# Mutations in a minibinder against a DUF3467 domain-containing protein

The site on this target, a DUF3467 domain-containing protein from Gemmataceae, poses a problem of mixed chemistry. Its strands offer backbone groups for hydrogen bonding, while aromatic and aliphatic side chains lie among polar and charged ones. A binder has to cover the nonpolar surface without leaving buried polar groups unpaired.

Target sequence: MSEEVKPAPAQNPQQQVQIPVDVTNRETVYANFVQAHLNADEVYLELGTFSQVVTPAGPDPITLTHRVIMNFVTAKRLADLLKRAVAQHEQMFGVVELDPNRRLRVPQQQRPNGM

Starting binder, 94 residues: GFGELIRVPVVAEGMSEEAWRASEEVTEAFNRLYREAVERGQTVEEFAEALRAEVQKIIEKHNLSPIDLQIIRAQLAFMIEVAREVDEAEKRRQ

Here is the predicted structure of the unmutated complex.
Amino acid sequence: MSEEVKPAPAQNPQQQVQIPVDVTNRETVYANFVQAHLNADEVYLELGTFSQVVTPAGPDPITLTHRVIMNFVTAKRLADLLKRAVAQHEQMFGVVELDPNRRLRVPQQQRPNGM
Amino acid sequence: GFGELIRVPVVAEGMSEEAWRASEEVTEAFNRLYREAVERGQTVEEFAEALRAEVQKIIEKHNLSPIDLQIIRAQLAFMIEVAREVDEAEKRRQ
Repeated sequence: MSEEVKPAPAQNPQQQVQIPVDVTNRETVYANFVQAHLNADEVYLELGTFSQVVTPAGPDPITLTHRVIMNFVTAKRLADLLKRAVAQHEQMFGVVELDPNRRLRVPQQQRPNGM
Repeated sequence: GFGELIRVPVVAEGMSEEAWRASEEVTEAFNRLYREAVERGQTVEEFAEALRAEVQKIIEKHNLSPIDLQIIRAQLAFMIEVAREVDEAEKRRQ
């Protein structure tokens, strides 16, 4: 075992993470509709909202509010990050069912015993 | 560059598996028809007309709920808007 043992740096108790973070201009958006396109260099994510409601006046429009542009290094890392986040959520709370029709098919009140 | 426009399927909350498959087909149609439009020097209007016709065939192949149809129609509308944006930017470069 030739691993170097470095002395622990002198620690101030309660010293927080030293990464500078500036959130002065952070925007908070809700997005449940995502469209993407790409060229050789970058991925374009179009983020927006979809109400899922059809009224007598017609369906509400789907609105794109933000466009996020990233190179493929960042896009690859983001894809992995999201995959890990969803997997952790599913480990704690159960599988996220993507098809709403499958969610509607499991009301326990209507099933015979043993289904 | 503007000559490299590749689309991916849309993602929307409440999207059924059938709608996901339809969205993949729409994406494939977009990519094929866009490449052809560039090669042939089509106008964006000619491209949009061809895409609408192809998407109508895709819609007819699938069993889509009204919500699923809204998602697919939005995918089509946004694809055409992106194509118009690219075409306008190209014209300004003259």

All structures and changes in binding described here come from computation, not from experiment.

In the starting model, the binder's N-terminal loop pairs backbone to backbone with target N32, V34, A36 and L38. The binder's third helix covers target F33, F50, I62 and L64. Each candidate is built on, and compared with, the best design so far, called the reference.

## E to Q at position 13, M to Y at position 15, I to V at position 71

With Q13, Y15 and V71, the binder is far less likely to bind, by the model. In the reference, loop residue E13 hydrogen-bonds to target Y30 and N32, M15 grazes target L98 to P100, and I71 in the third helix rests on target F50. The candidate cannot be placed reliably, so the loss cannot be traced to one mutation. The starting design remains the reference.

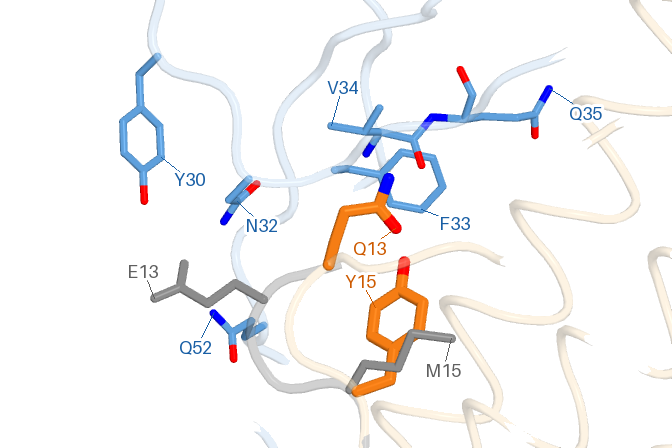
E to Q at position 13 and M to Y at position 15, overlaid on the reference pose near target Y30, N32 and Q52, with old side chains gray, new ones orange and target residues blue. Dashes in these pictures mark polar contacts in a single prediction; some don't hold up in repeat predictions, and the text doesn't count them.

## V to E at position 10, Q to M at position 75

Introducing E10 and M75 is predicted to destabilize the complex. Binder V10 lies against target F33 and Q35, whereas glutamate hydrogen-bonds to Q35 and leaves the ring. M75 gives up a faint contact with target Q35, and binder R7 loses its hydrogen bonds to target Q35 and H37. Trading nonpolar packing for a charge may be the cost, and neither mutation is kept.

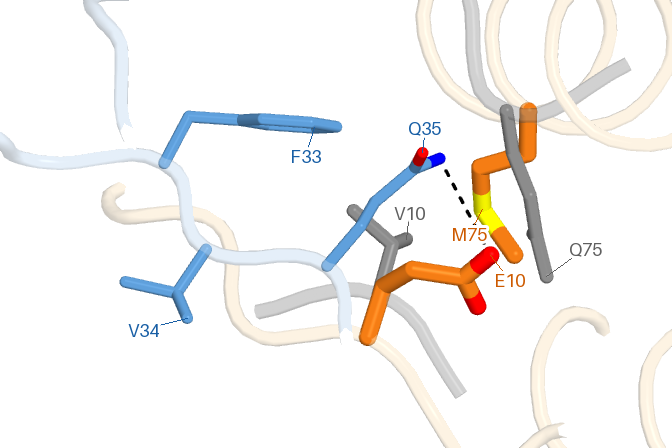
V to E at position 10 and Q to M at position 75, beside target F33, V34 and Q35.

## E to N at position 4

Asparagine at position 4 leaves predicted binding about the same. Binder E4 touches target N39 and hydrogen-bonds to the backbone of A40, while the shorter, neutral N4 only brushes target L38 and N39. That hydrogen bond therefore seems to contribute little. The reference keeps E4.

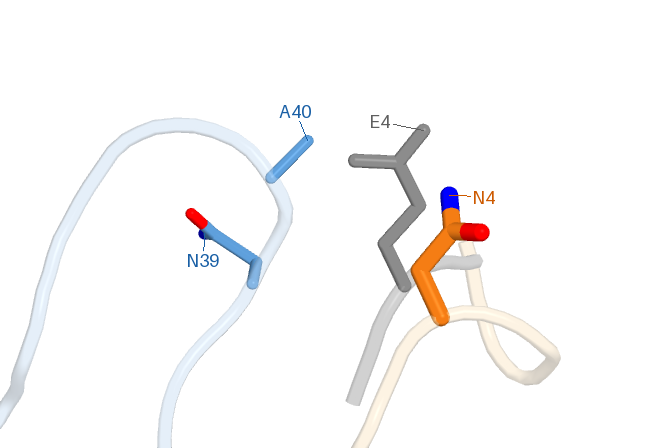
E to N at position 4, near target N39 and A40.

## A to L at position 74

The L74 candidate is predicted to bind far worse. Binder A74 sets its methyl group against target F33 and I62, and with leucine the model finds no dependable arrangement of the complex. A branched side chain may fit poorly here despite its nonpolar neighbours, although there are no new contacts to confirm this. Alanine stays.

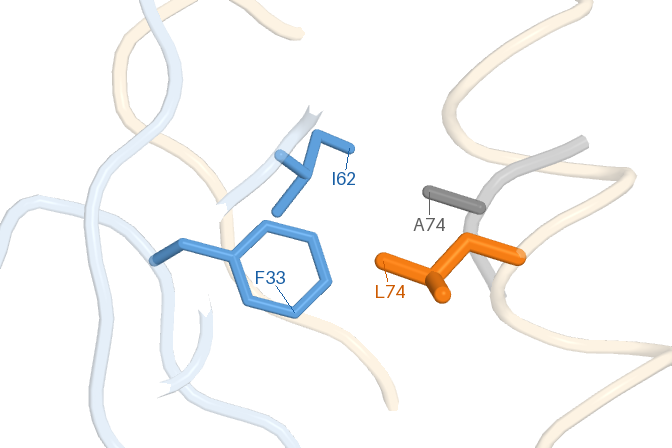
A to L at position 74, with target F33 and I62.

## A to E at position 74

With glutamate at the same position, the modelled interface deteriorates. E74 still meets target F33 and I62, but binder V8 loses its backbone pairing with target A36, and binder Q70 and F78 leave target F50 and F33, respectively. Some new packing appears elsewhere. A carboxylate on this nonpolar patch plausibly shifts how the binder sits, and the mutation is dropped.

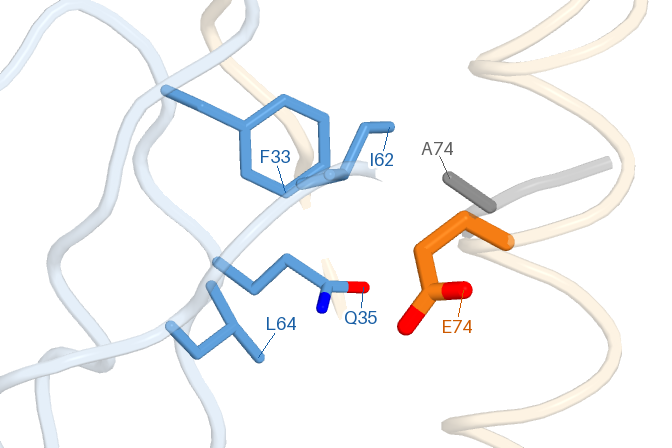
A to E at position 74, among target F33, Q35, I62 and L64.

## M to R at position 15, V to R at position 82

The two arginines are predicted to destabilize the complex severely. They replace binder M15, at the fringe of target L98 to P100, and V82, which leans on target H37 from the third helix. No reliable pose results. R82 could crowd target H37 or repel nearby target R67, but its effect cannot be separated from that of R15. Both are discarded.

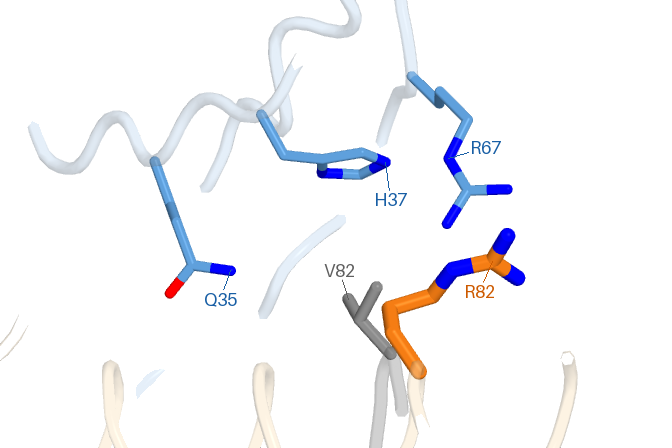
V to R at position 82, overlaid on the reference pose near target Q35, H37 and R67.

## A to Y at position 74, Q to Y at position 75

With two adjacent tyrosines, the candidate is about as likely to bind as the reference, by the model. Y74 contacts target P61 and I62 in place of F33 and I62, and Y75 lies more fully against target Q35. Hydrogen bonds from binder R7 to target H37 and from binder Q70 to target D60 disappear, perhaps offsetting the new packing. The pair is not adopted, but it suggests that size alone does not govern position 74.

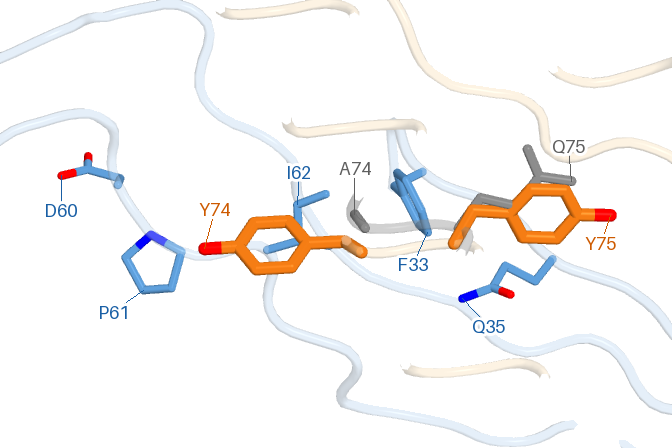
A to Y at position 74 and Q to Y at position 75, with target F33, Q35, P61 and I62.

## I to K at position 6

Lysine at position 6 is predicted to stabilize the complex. Like isoleucine, it pairs with the backbone of target L38 and packs against that residue, so the contacts do not explain the gain. Its methylene chain may supply the packing while its charge stays in water. This candidate, with K6, becomes the reference.

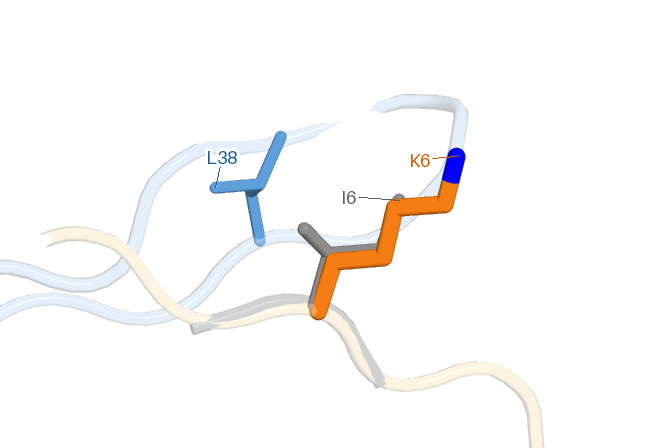
I to K at position 6, beside target L38.

## E to R at position 4, S to A at position 16, I to V at position 67

The combination of R4, A16 and V67 is predicted to bind much worse. In the reference, E4 engages target N39 and A40, S16 skims target D99 to N101, and I67 covers target F50 and Q52. The mutations reverse a charge, remove a hydroxyl and shorten a nonpolar side chain. Without a trustworthy pose their shares are unknown, and none is retained.

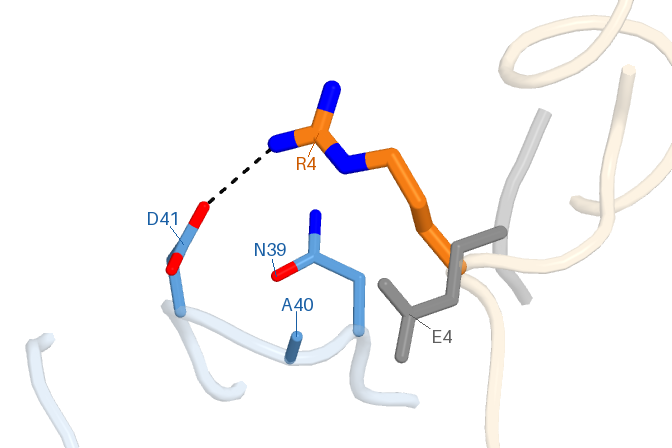
E to R at position 4, near target N39, A40 and D41.

## I to V at position 71

On its own, V71 makes the design less likely to bind, by the model. Both isoleucine and valine touch target F50, and no contact is lost outright. Valine has one carbon fewer and probably covers the ring less completely. The reference keeps I71.

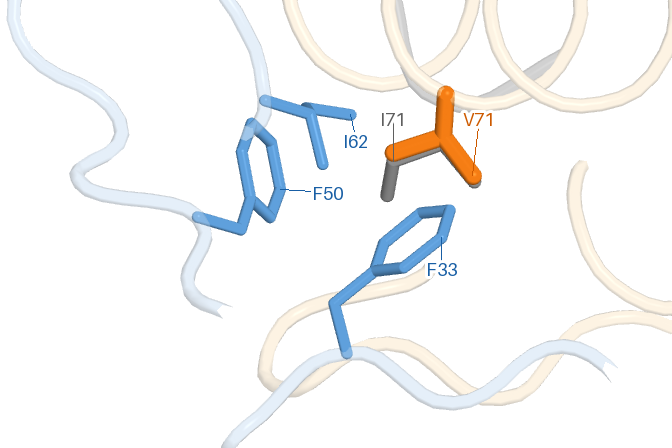
I to V at position 71, with target F33, F50 and I62.

## R to F at position 7, S to T at position 16, V to P at position 44

The modelled interface improves with F7, T16 and P44. Binder R7 hydrogen-bonds to target Q35 and H37, whereas phenylalanine lays a ring against both. Binder Q75 gains a backbone hydrogen bond to target Q35, while binder F78 loses contact with that residue.

T16 remains peripheral, and position 44, in the second helix, has no lasting contact with the target before or after. F7 is thus the likeliest contributor, though it is not tested alone. All three mutations enter the reference.

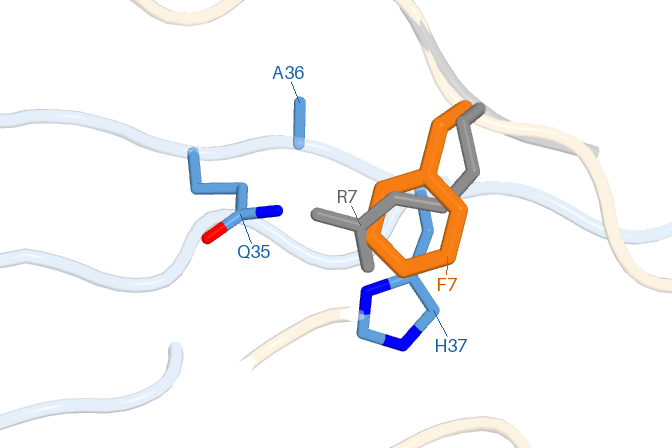
R to F at position 7, alongside target Q35, A36 and H37.

## M to F at position 15, F to Y at position 78

A binder carrying F15 and Y78 is predicted to bind worse. Position 15 still only grazes the target. In the third helix, F78 touches target F33 and L64; tyrosine keeps L64, leaves F33, meets Q35 and hydrogen-bonds to target E46 and R67. Meanwhile binder F7 and Q75 lose their packing and hydrogen bond with target Q35. The new polar bonds may not repay this rearrangement, or F15 may carry a cost of its own. The reference is unchanged.

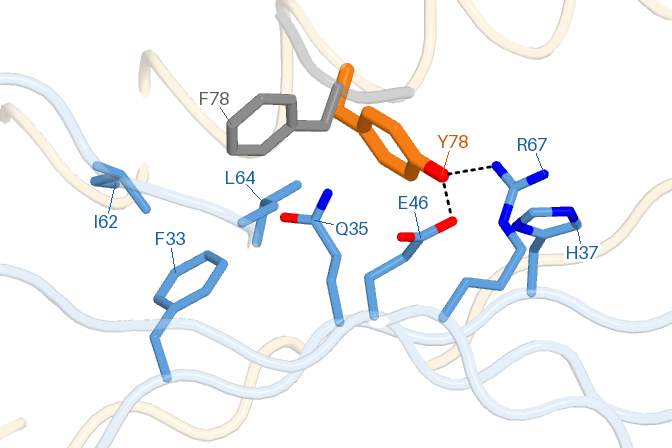
F to Y at position 78, among target F33, Q35, E46, L64 and R67.

## K to M at position 6, F to N at position 78

Together, M6 and N78 are predicted to stabilize the complex. Methionine preserves the backbone pairing and packing with target L38. Asparagine gives up target F33, stays against L64 and hydrogen-bonds to target Q35 and E46. A compact amide may satisfy this polar edge without disturbing neighbouring contacts as tyrosine appears to, although M6 could share the credit. Both mutations are carried forward.

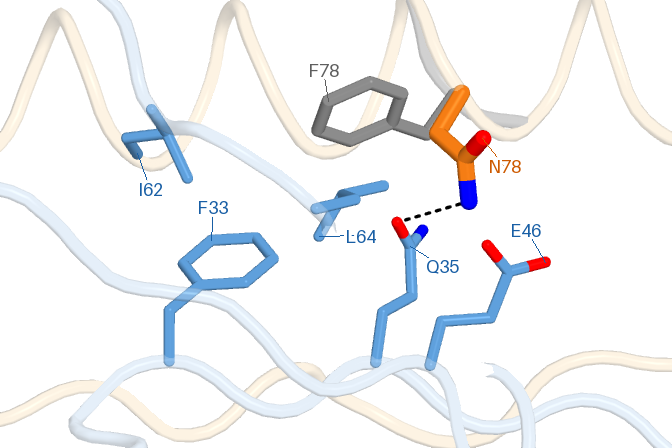
F to N at position 78, among target F33, Q35, E46 and L64.

## P to I at position 66, V to L at position 82

With I66 and L82 in the third helix, the modelled interface deteriorates. I66 packs against target V54, which proline scarcely reaches, and L82 keeps valine's contact with target H37. However, binder F7 loses target A36, binder N78 loses target L64, and binder E13 loses a hydrogen bond to target Q52. The larger side chains may nudge the binder out of position, and neither is kept.

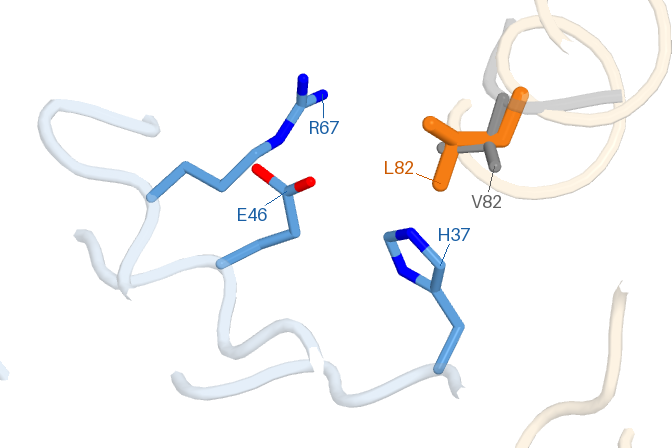
V to L at position 82, near target H37, E46 and R67.

## E to D at position 4

Aspartate at position 4 makes no appreciable difference to predicted binding. Although shorter than glutamate, it retains the charge, the contact with target N39 and the hydrogen bond to the backbone of A40. The reference continues with E4.

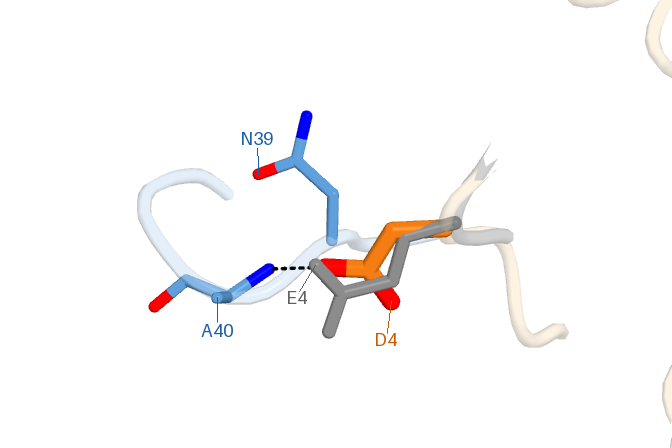
E to D at position 4, beside target N39 and A40.

## E to L at position 4, M to V at position 15

By the model, L4 and V15 make binding far less likely. Leucine lies against target N39 and A40 but cannot form glutamate's hydrogen bond. V15, like methionine, hardly reaches target L98 to P100, and binder E13 loses its bond to target Q52.

Because N4 sheds the bond to target A40 without a predicted penalty, these contacts poorly explain so large a drop. A nonpolar residue may be unsuitable at position 4, or branched valine may reshape the loop at position 15. The pair is rejected.

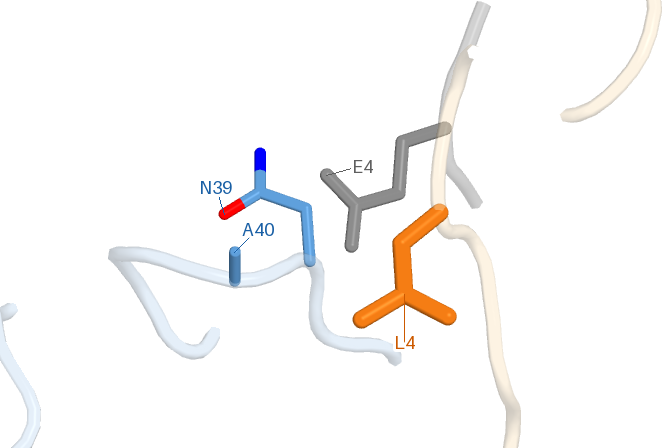
E to L at position 4, with target N39 and A40.

## F to M at position 7, T to S at position 16

The candidate with M7 and S16 is predicted to bind worse. Binder F7 spans target Q35, A36 and H37, while methionine reaches only H37. Serine and threonine make the same marginal contacts with target D99 to N101, which points to loss of the broad ring as the more probable cause. F7 and T16 stay.

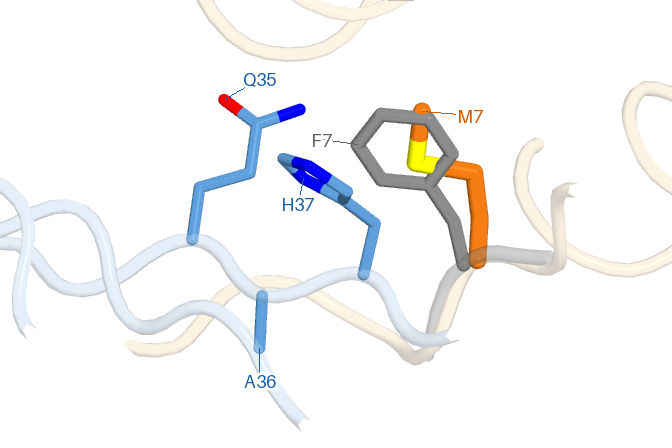
F to M at position 7, alongside target Q35, A36 and H37.

## E to D at position 17

The modelled interface holds about level with D17 in the first helix. Either acid forms a salt bridge with target R102 and a backbone hydrogen bond to target D99, while sitting near the like charge of D99. Added packing on that residue by binder D17 and T16 brings no evident benefit, so E17 is retained.

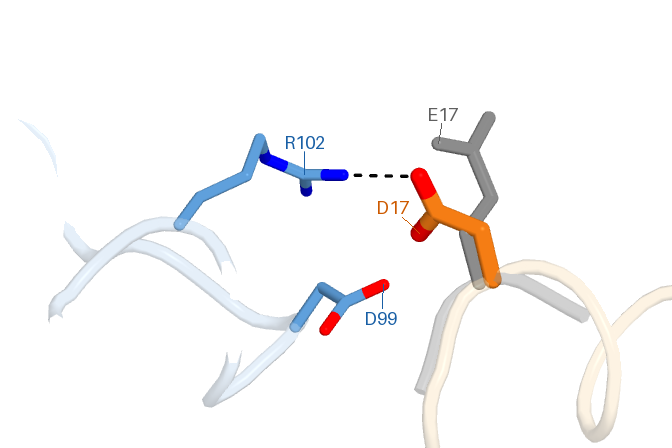
E to D at position 17, with target D99 and R102.

## The resulting design

The best design is the reference established by K to M at position 6 and F to N at position 78. It differs from the start at M6, F7, T16, P44 and N78. It is predicted to bind far better than the starting binder, and its interface is modelled with confidence.

Final sequence: GFGELMFVPVVAEGMTEEAWRASEEVTEAFNRLYREAVERGQTPEEFAEALRAEVQKIIEKHNLSPIDLQIIRAQLANMIEVAREVDEAEKRRQ

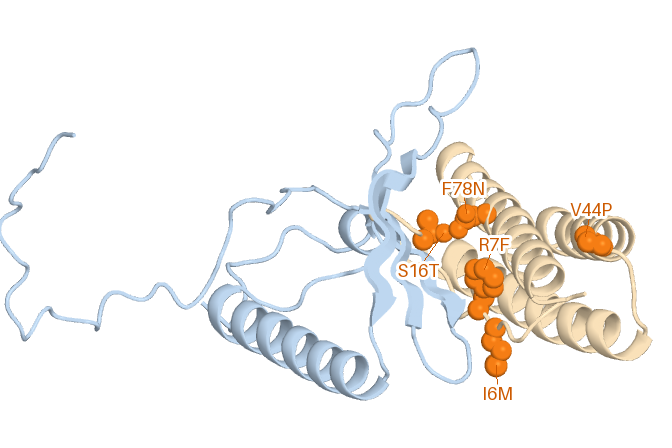
The whole final complex, with the target pale blue, the binder pale orange and side chains that differ from the start shown as orange spheres.

## What the target wants from a binder

The predictions favor an extended loop in which binder positions 6, 8, 11 and 13 pair with the backbone of target L38, A36, V34 and N32. Along it, the preferred designs have a long, unbranched side chain at position 6, an aromatic ring at 7 over target Q35 to H37, and valine at 10 against target F33. Position 4 accepts glutamate, aspartate or asparagine, and either acid at 17 pairs with target R102.

In the third helix, the predictions favor isoleucine over valine at position 71 against target F50, and alanine over leucine or glutamate at 74 against target F33 and I62. Where the surface turns polar, the best design offers the small amide of N78 to target Q35 and E46. It also keeps V82 on target H37 and a salt bridge from E85 to target R67.

Candidates that replace binder M15, enlarge V82, put glutamate at position 10, or put leucine or arginine at position 4 are all predicted to bind worse. These cautions are tentative because each mutation comes with others. More generally, an added hydrogen bond or a bulkier contact appears to help little when existing contacts along the target's strand are lost in exchange.